Researcher: The target is a bacterial DUF3253 domain-containing protein: MSKASDAAPDVNIQEREIETRMLELLGQRSPGSSICPSDVARSLASEERAWRALMEPVRSTAESLARRGVVRVTQGTSDVDLSQPVKGPVRIRRGADWPE

The starting antibody Fv is: VH: DVQLQESGPSLVKPSQTLSLTCSVTGDSINIYSWSWIRKFPGNRLEYMGYVDRTGDAYYNPSLKSRISITRDTSKNQYYLDLNSVTTEDTATYYCANLLLEYWGQGTLVTVSA VL: DIVLTQSPATLSVTPGNSVSLSCRASQSVNIFFHWYQQKSHESPRLLIKYVSTLESGIPSRFSGSGSGTDFTLSINSVETEDFGMYFCQQSSISPATFGGGTKLEIK

Where do they meet?

Modeller: Mainly along the target helix running from Ile13 to Glu24. The heavy chain (HC) covers Arg16, Thr20 and Leu23, while the light chain (LC) reaches from Gln14 across to Leu44, Ala45 and Leu54. Both touch Glu17. Antibody residues carry HC or LC and are numbered sequentially along each chain; unprefixed residues are the target's. All structures and outcomes here are computed predictions, untested by experiment.

Researcher: What does HC S33D + HC R53H do?

Modeller: It is expected to reduce affinity sharply. HC Ser33 only grazes Arg16 and Thr20, while HC Arg53 pairs with Glu19 and rests on Leu23. The design has no reliable pose, so its contacts are unknown, though making the loops more negative near Glu19 may hurt.

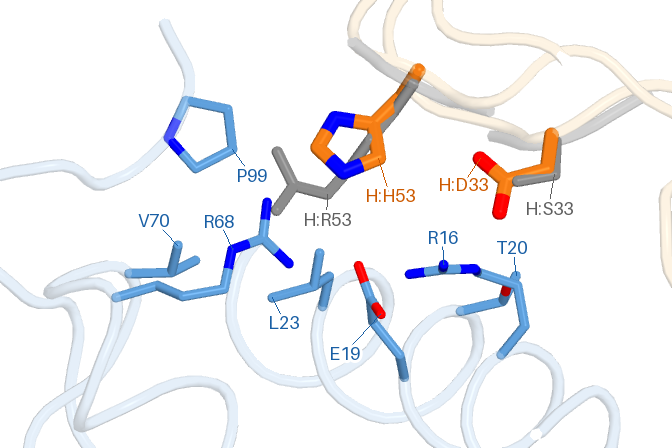
HC S33D + HC R53H overlaid on the parent's pose near Arg16, Glu19 and Leu23, with old side chains gray, new ones orange and target residues blue. The close-ups each come from a single predicted structure, whose polar contacts are dashed; a bond that most other predictions lack is treated as absent in the text.

Researcher: And HC Y32W + HC D52T?

Modeller: That pair is expected to enhance affinity and becomes the parent. HC Tyr32 lies on Thr20, whereas the larger tryptophan reaches Leu23 and Glu24. HC Thr52 packs against Arg16, which the aspartate hardly touches, and the LC gains hydrogen bonds to Gln14. Closer packing may help, but the credit can't be divided.

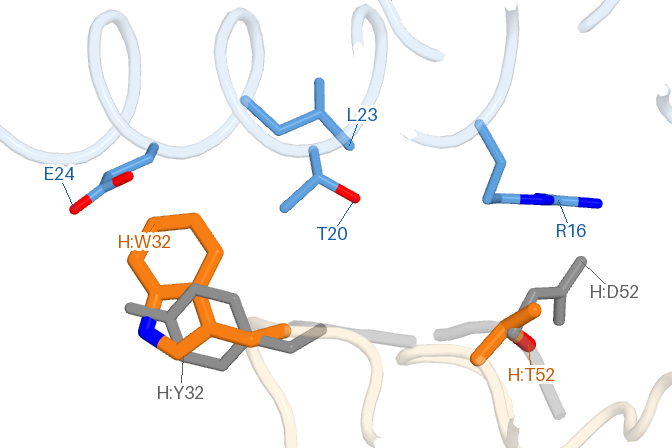
HC Y32W + HC D52T with Arg16, Thr20, Leu23 and Glu24.

Researcher: What about HC R53I alone?

Modeller: It is expected to reduce affinity. In this parent HC Arg53 spans Leu23 and Pro99, and isoleucine keeps only Leu23. The arginine's reach may matter more than added hydrophobicity.

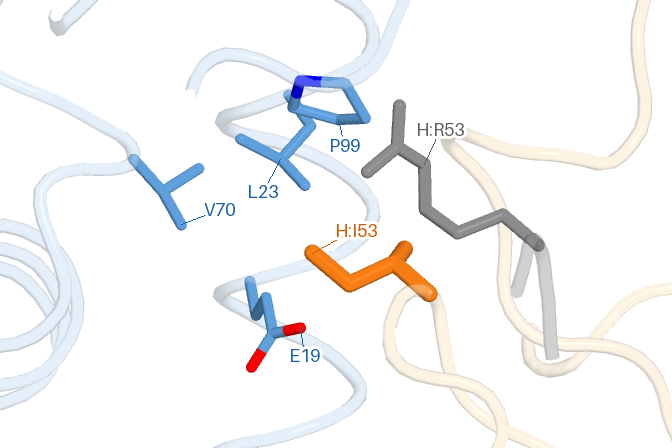
HC R53I with Glu19, Leu23, Val70 and Pro99.

Researcher: How does LC I31L + LC S92D fare?

Modeller: Affinity is expected to fall steeply. LC Leu31 keeps Leu54 but gives up Ala53. LC Asp92 still hydrogen-bonds to Gln14, but the serine's backbone bond to Asn12 goes, as does the bond from LC Ser94 to Ile13. A looser hold on that stretch is a plausible cause.

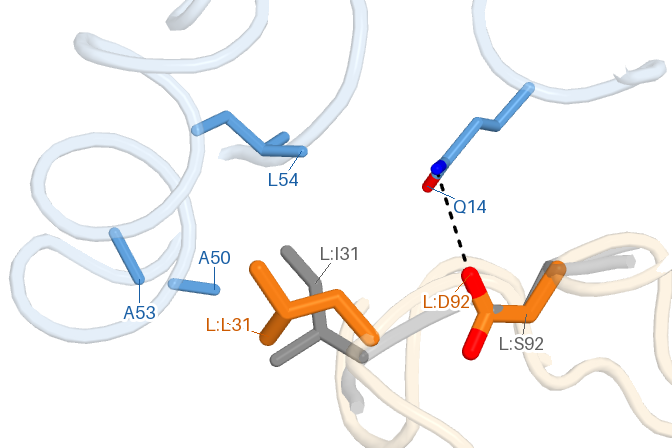
LC I31L + LC S92D with Gln14, Ala53 and Leu54.

Researcher: What happens with LC V51E?

Modeller: It is expected to enhance affinity and is carried forward. Neither residue touches the target consistently at this CDR-L2 position, so direct contacts don't explain it. Elsewhere, LC Ile31 gains Ala50, HC Tyr59 gains Ala4, and the LC Ser92 backbone bonds to Gln14.

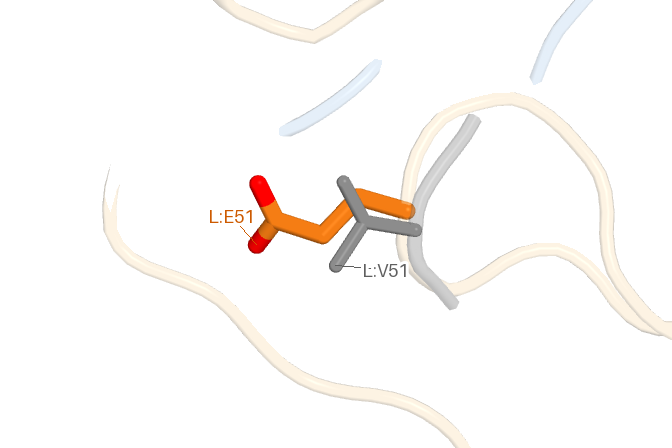
LC V51E, with no target residue near enough to draw.

Researcher: And HC T54F + HC A57T + LC I31V?

Modeller: This design is expected to enhance affinity and is the new parent. HC Thr54 has no lasting contact, but phenylalanine fills a patch formed by Leu23, Val70, Pro99, Glu19 and Arg68, whose hydrocarbon portions suit a ring. Nearby, HC Asp56 gains salt bridges to Arg16 and Arg68. HC Thr57 has no steady partner, and LC Val31 keeps Ala50 and Leu54 while dropping Ala53. The ring is the conspicuous change, but it isn't isolated.

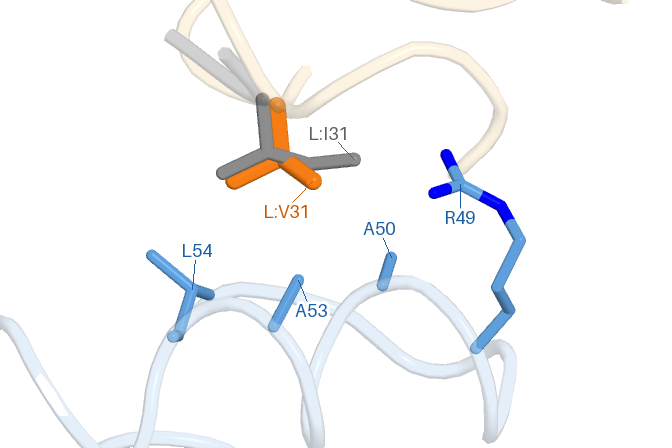
LC I31V with Arg49, Ala50, Ala53 and Leu54.

Researcher: What follows from HC F54T + LC E51I + LC I93G?

Modeller: They are expected to reduce affinity. HC Thr54 retains only Pro99 from that patch. LC Glu51 forms a salt bridge with Arg49 in the current parent, which isoleucine cannot do. LC position 93 merely brushes Asn12 and Ile13 either way, though glycine could loosen its loop. Any of these might contribute.

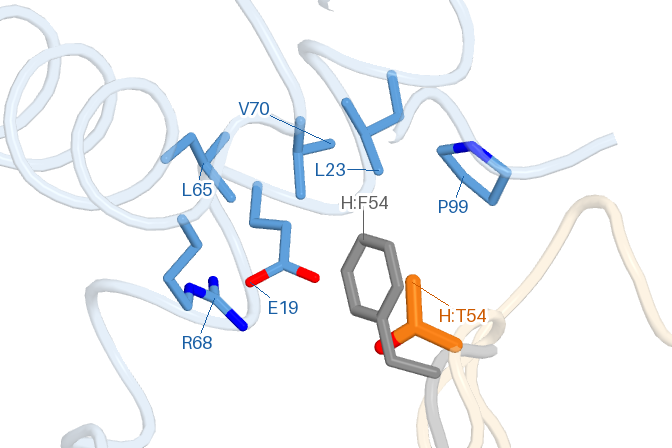
HC F54T with Leu23, Arg68, Val70 and Pro99.

Researcher: How about HC L98N + LC F32I + LC S92A?

Modeller: Together they are expected to reduce affinity greatly. HC Asn98 adds hydrogen bonds with Arg16 but lacks the leucine's packing on Glu17. LC Phe32 covers Gln14, Ile18, Leu54 and Pro57, and isoleucine misses Ile18 and Pro57. LC Ala92 loses both bonds to Gln14. The new polar contacts apparently can't offset these losses.

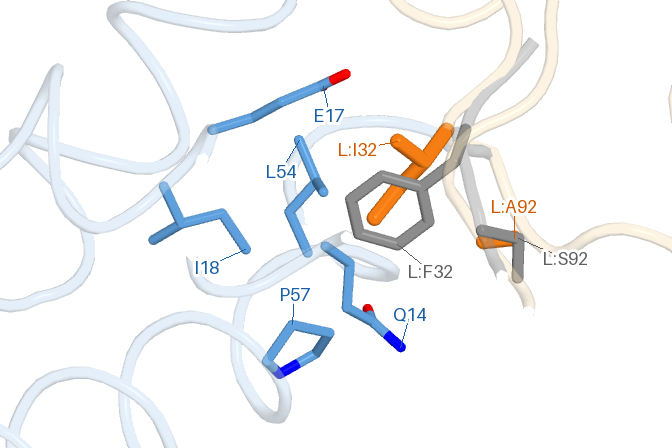
LC F32I + LC S92A with Gln14, Ile18, Leu54 and Pro57.

Researcher: And LC S92E + LC S94I, both in CDR-L3?

Modeller: A large reduction in affinity is expected. LC Glu92 still bonds to Gln14, but its backbone switches to Asn12. LC Ile94 lies against Asp10, Val11 and Asn12, replacing the serine's hydrogen bonds to Asn12 and the Ile13 backbone. That exposed stretch may need polar partners more than bulk.

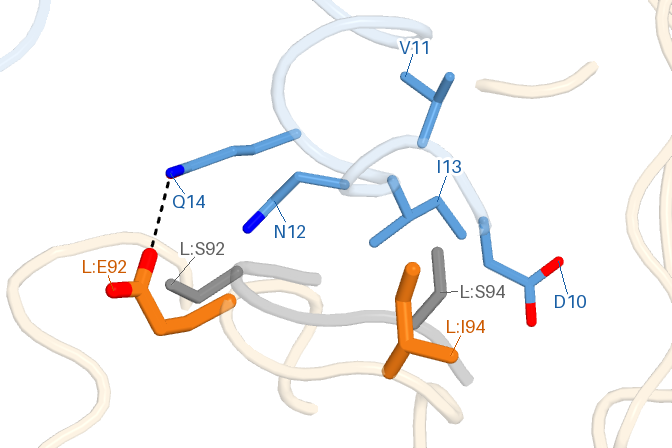
LC S92E + LC S94I with Asp10 through Gln14.

Researcher: What does LC F32L + LC S92N + LC S94L give?

Modeller: It is expected to reduce affinity substantially. LC Leu32 keeps only Gln14, leaving Ile18, Leu54 and Pro57. LC Asn92 loses the bonds to Gln14, and LC Leu94 exchanges hydrogen bonding for packing on Asn12 and Ile13. The LC Ser91 backbone also lets go of Gln14, so both packing and polar anchoring seem to suffer.

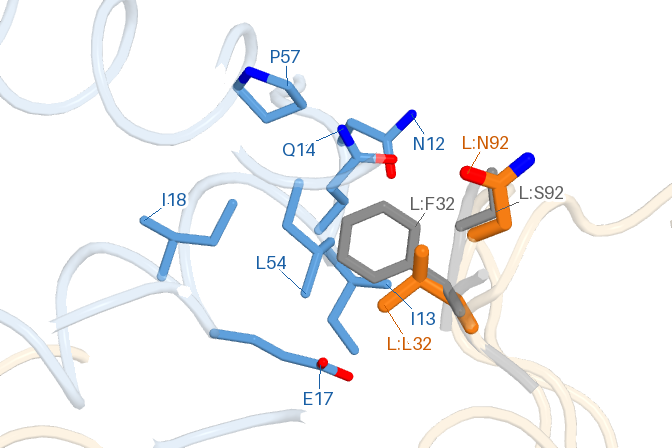
LC F32L + LC S92N with Gln14, Ile18, Leu54 and Pro57.

Researcher: What about HC L98R, in CDR-H3?

Modeller: This single substitution is expected to reduce affinity severely. Leucine sits against Arg16 and Glu17; arginine only skims the helix, and the pose shifts. HC Tyr47 loses Ile13, and HC Phe54 loses Arg68. A long, positive side chain probably fits badly beside Arg16, even with Glu17 nearby.

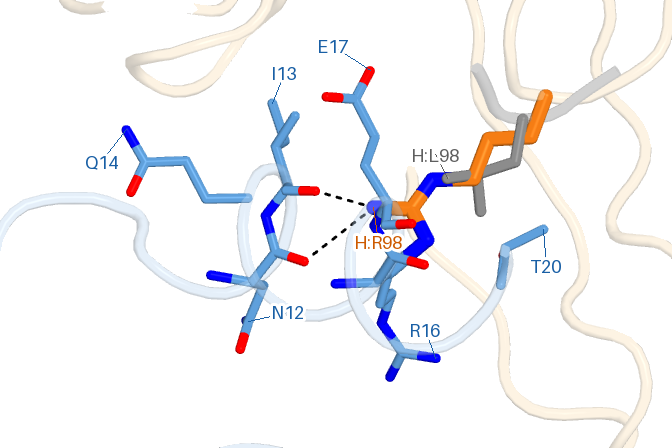
HC L98R with Ile13, Arg16, Glu17 and Thr20.

Researcher: And HC F54M + HC D56E?

Modeller: Affinity is expected to stay about level, so the parent stands. Flexible, nonpolar methionine covers the ring's patch except Arg68. HC Glu56 preserves both salt bridges, although it comes near the like-charged Glu19. Similar chemistry seems to do a similar job.

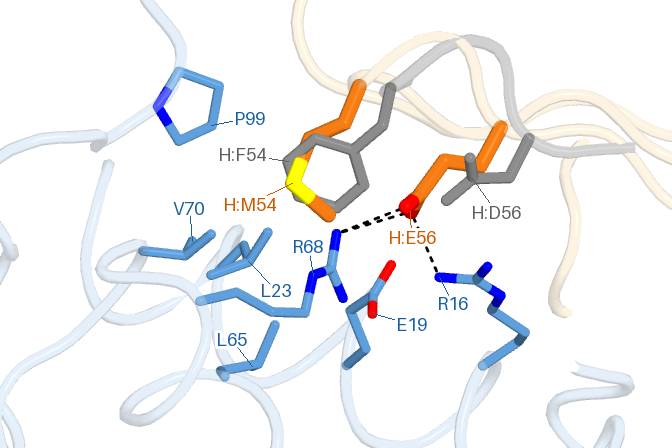
HC F54M + HC D56E with Arg16, Glu19, Leu23 and Arg68.

Researcher: How does LC S92Y compare?

Modeller: It is expected to leave affinity essentially unchanged and isn't adopted. Tyrosine keeps the backbone bond to Gln14 and packs against that residue in place of the serine's side-chain bond. So this position need not be small, and its hydroxyl bond looks replaceable.

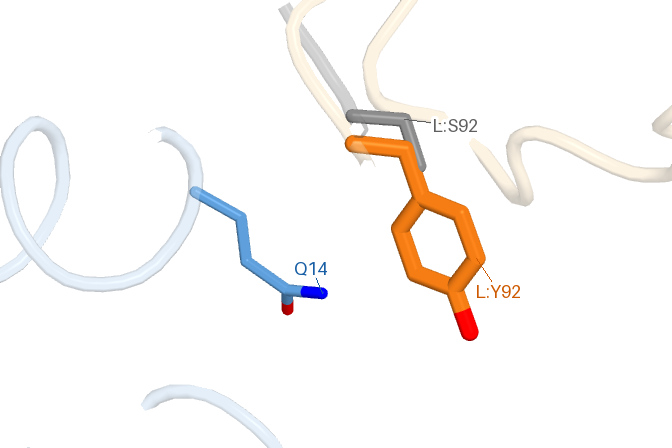
LC S92Y beside Gln14.

Researcher: What about LC F32W + LC S92D?

Modeller: The pair is expected to reduce affinity. Tryptophan keeps the phenylalanine's partners and adds Glu17, while LC Asp92 keeps both bonds to Gln14, so their own contacts don't explain it. Elsewhere, HC Tyr50 and HC Thr52 lose contacts with Arg16, and LC Ser91 loses its backbone bond to Gln14. The added bulk or charge may disturb the wider fit.

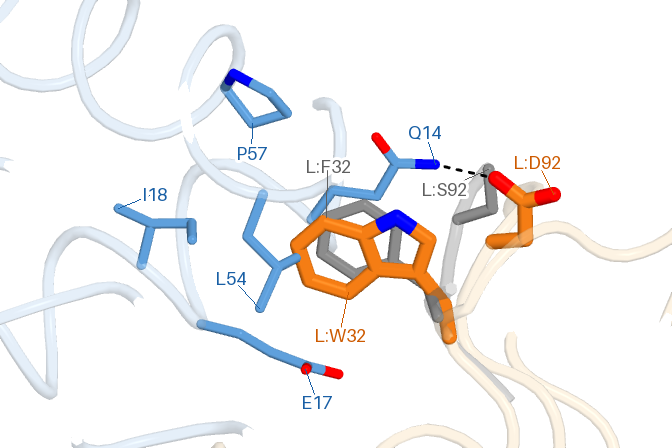
LC F32W + LC S92D with Gln14, Glu17, Ile18 and Leu54.

Researcher: And HC W32Y + HC F54T + LC V31I, which restores starting residues?

Modeller: Little change in affinity is expected, and the parent stays. HC Trp32 only grazes Glu24 in this parent, while tyrosine packs against it. LC Ile31 touches Ala50 and Leu54 just as valine does. HC Thr54 covers less of the patch, but keeps Val70 and hydrogen-bonds to Arg68, and HC Ser33 gains a bond to Thr20. Those bonds may compensate; the phenylalanine appears dispensable in this combination.

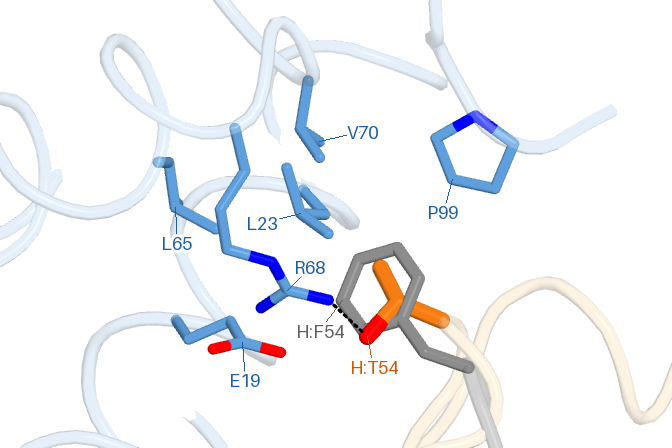
HC F54T with Glu19, Leu23, Arg68 and Val70.

Researcher: What does LC S91Q do?

Modeller: It is expected to reduce affinity markedly. Glutamine still bonds to Gln14 and Glu17 and adds packing on Ile13, but the serine's backbone-to-backbone pairing with Gln14 is gone. LC Ser92 loses a bond to Gln14, and HC Tyr50 loses one to Arg16. The longer side chain probably crowds this central spot.

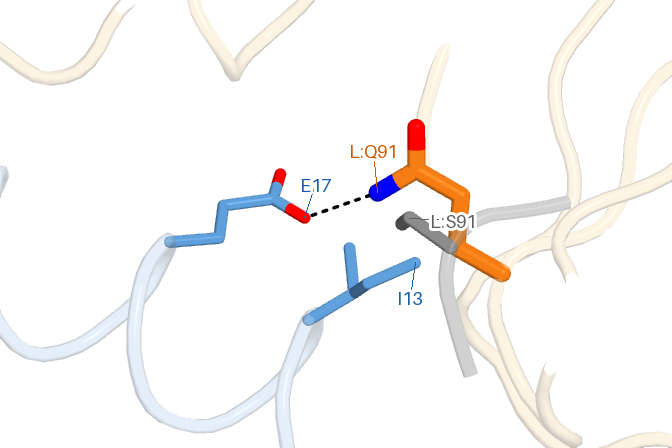
LC S91Q with Ile13 and Glu17.

Researcher: And HC D56S?

Modeller: It is expected to leave affinity much the same and isn't kept. Serine hardly reaches Arg16, both salt bridges disappear, and HC Phe54 loses Arg68. Those bridges apparently contribute little, perhaps because water competes well for the charges.

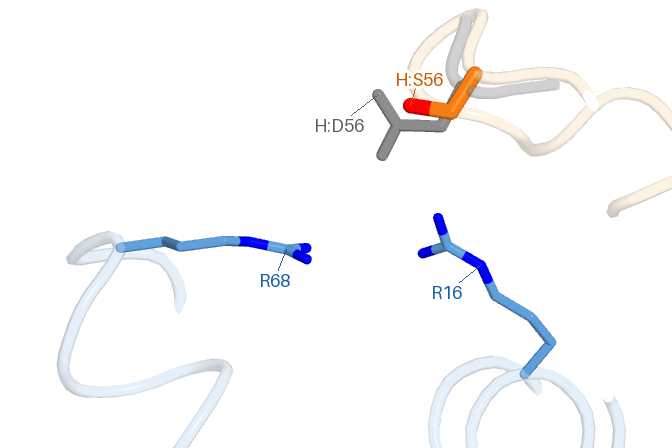
HC D56S with Arg16 and Arg68.

Researcher: Which design is best overall?

Modeller: The one carrying HC Y32W + HC D52T + HC T54F + HC A57T + LC I31V + LC V51E. It has a confidently modelled interface and is expected to enhance affinity greatly over the start. Its sequence is: VH: DVQLQESGPSLVKPSQTLSLTCSVTGDSINIWSWSWIRKFPGNRLEYMGYVTRFGDTYYNPSLKSRISITRDTSKNQYYLDLNSVTTEDTATYYCANLLLEYWGQGTLVTVSA VL: DIVLTQSPATLSVTPGNSVSLSCRASQSVNVFFHWYQQKSHESPRLLIKYESTLESGIPSRFSGSGSGTDFTLSINSVETEDFGMYFCQQSSISPATFGGGTKLEIK

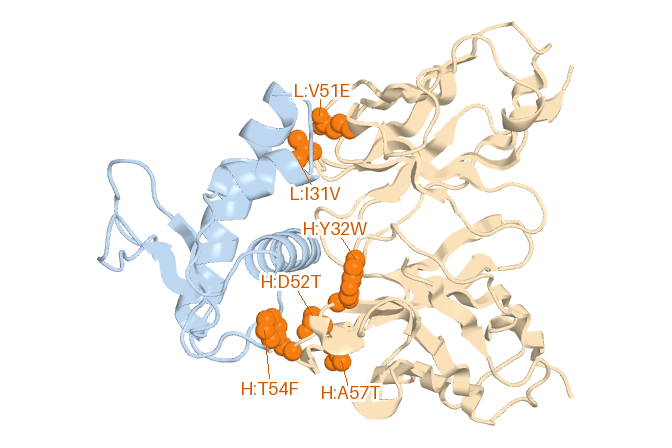
The final complex, with the target pale blue, the antibody pale orange and side chains differing from the start as orange spheres.

Researcher: So what does this target want from a binder?

Modeller: The predictions favor a close fit along Asn12 to Glu17. That means small, polar LC Ser91 bonding to Gln14 and Glu17, and nonpolar HC Leu98 against Arg16 and Glu17, with HC Tyr50 and HC Thr52 also meeting Arg16. At the edges, they favor the long HC Arg53 reaching Pro99, and LC Glu51, which can pair with Arg49. Phenylalanine at LC 32, covering Ile18, Leu54 and Pro57, and serine at LC 94 also look worth keeping, though neither is changed alone.

There is more freedom at HC 54, where phenylalanine, methionine and threonine each serve in some combination, at HC 56, whose charge is optional, and at LC 92, which accepts serine or tyrosine. The predictions argue against arginine at HC 98, glutamine at LC 91 and isoleucine at HC 53. Every design with an acid at LC 92 or a branched hydrophobic residue at LC 94 also fares worse, although always alongside other substitutions.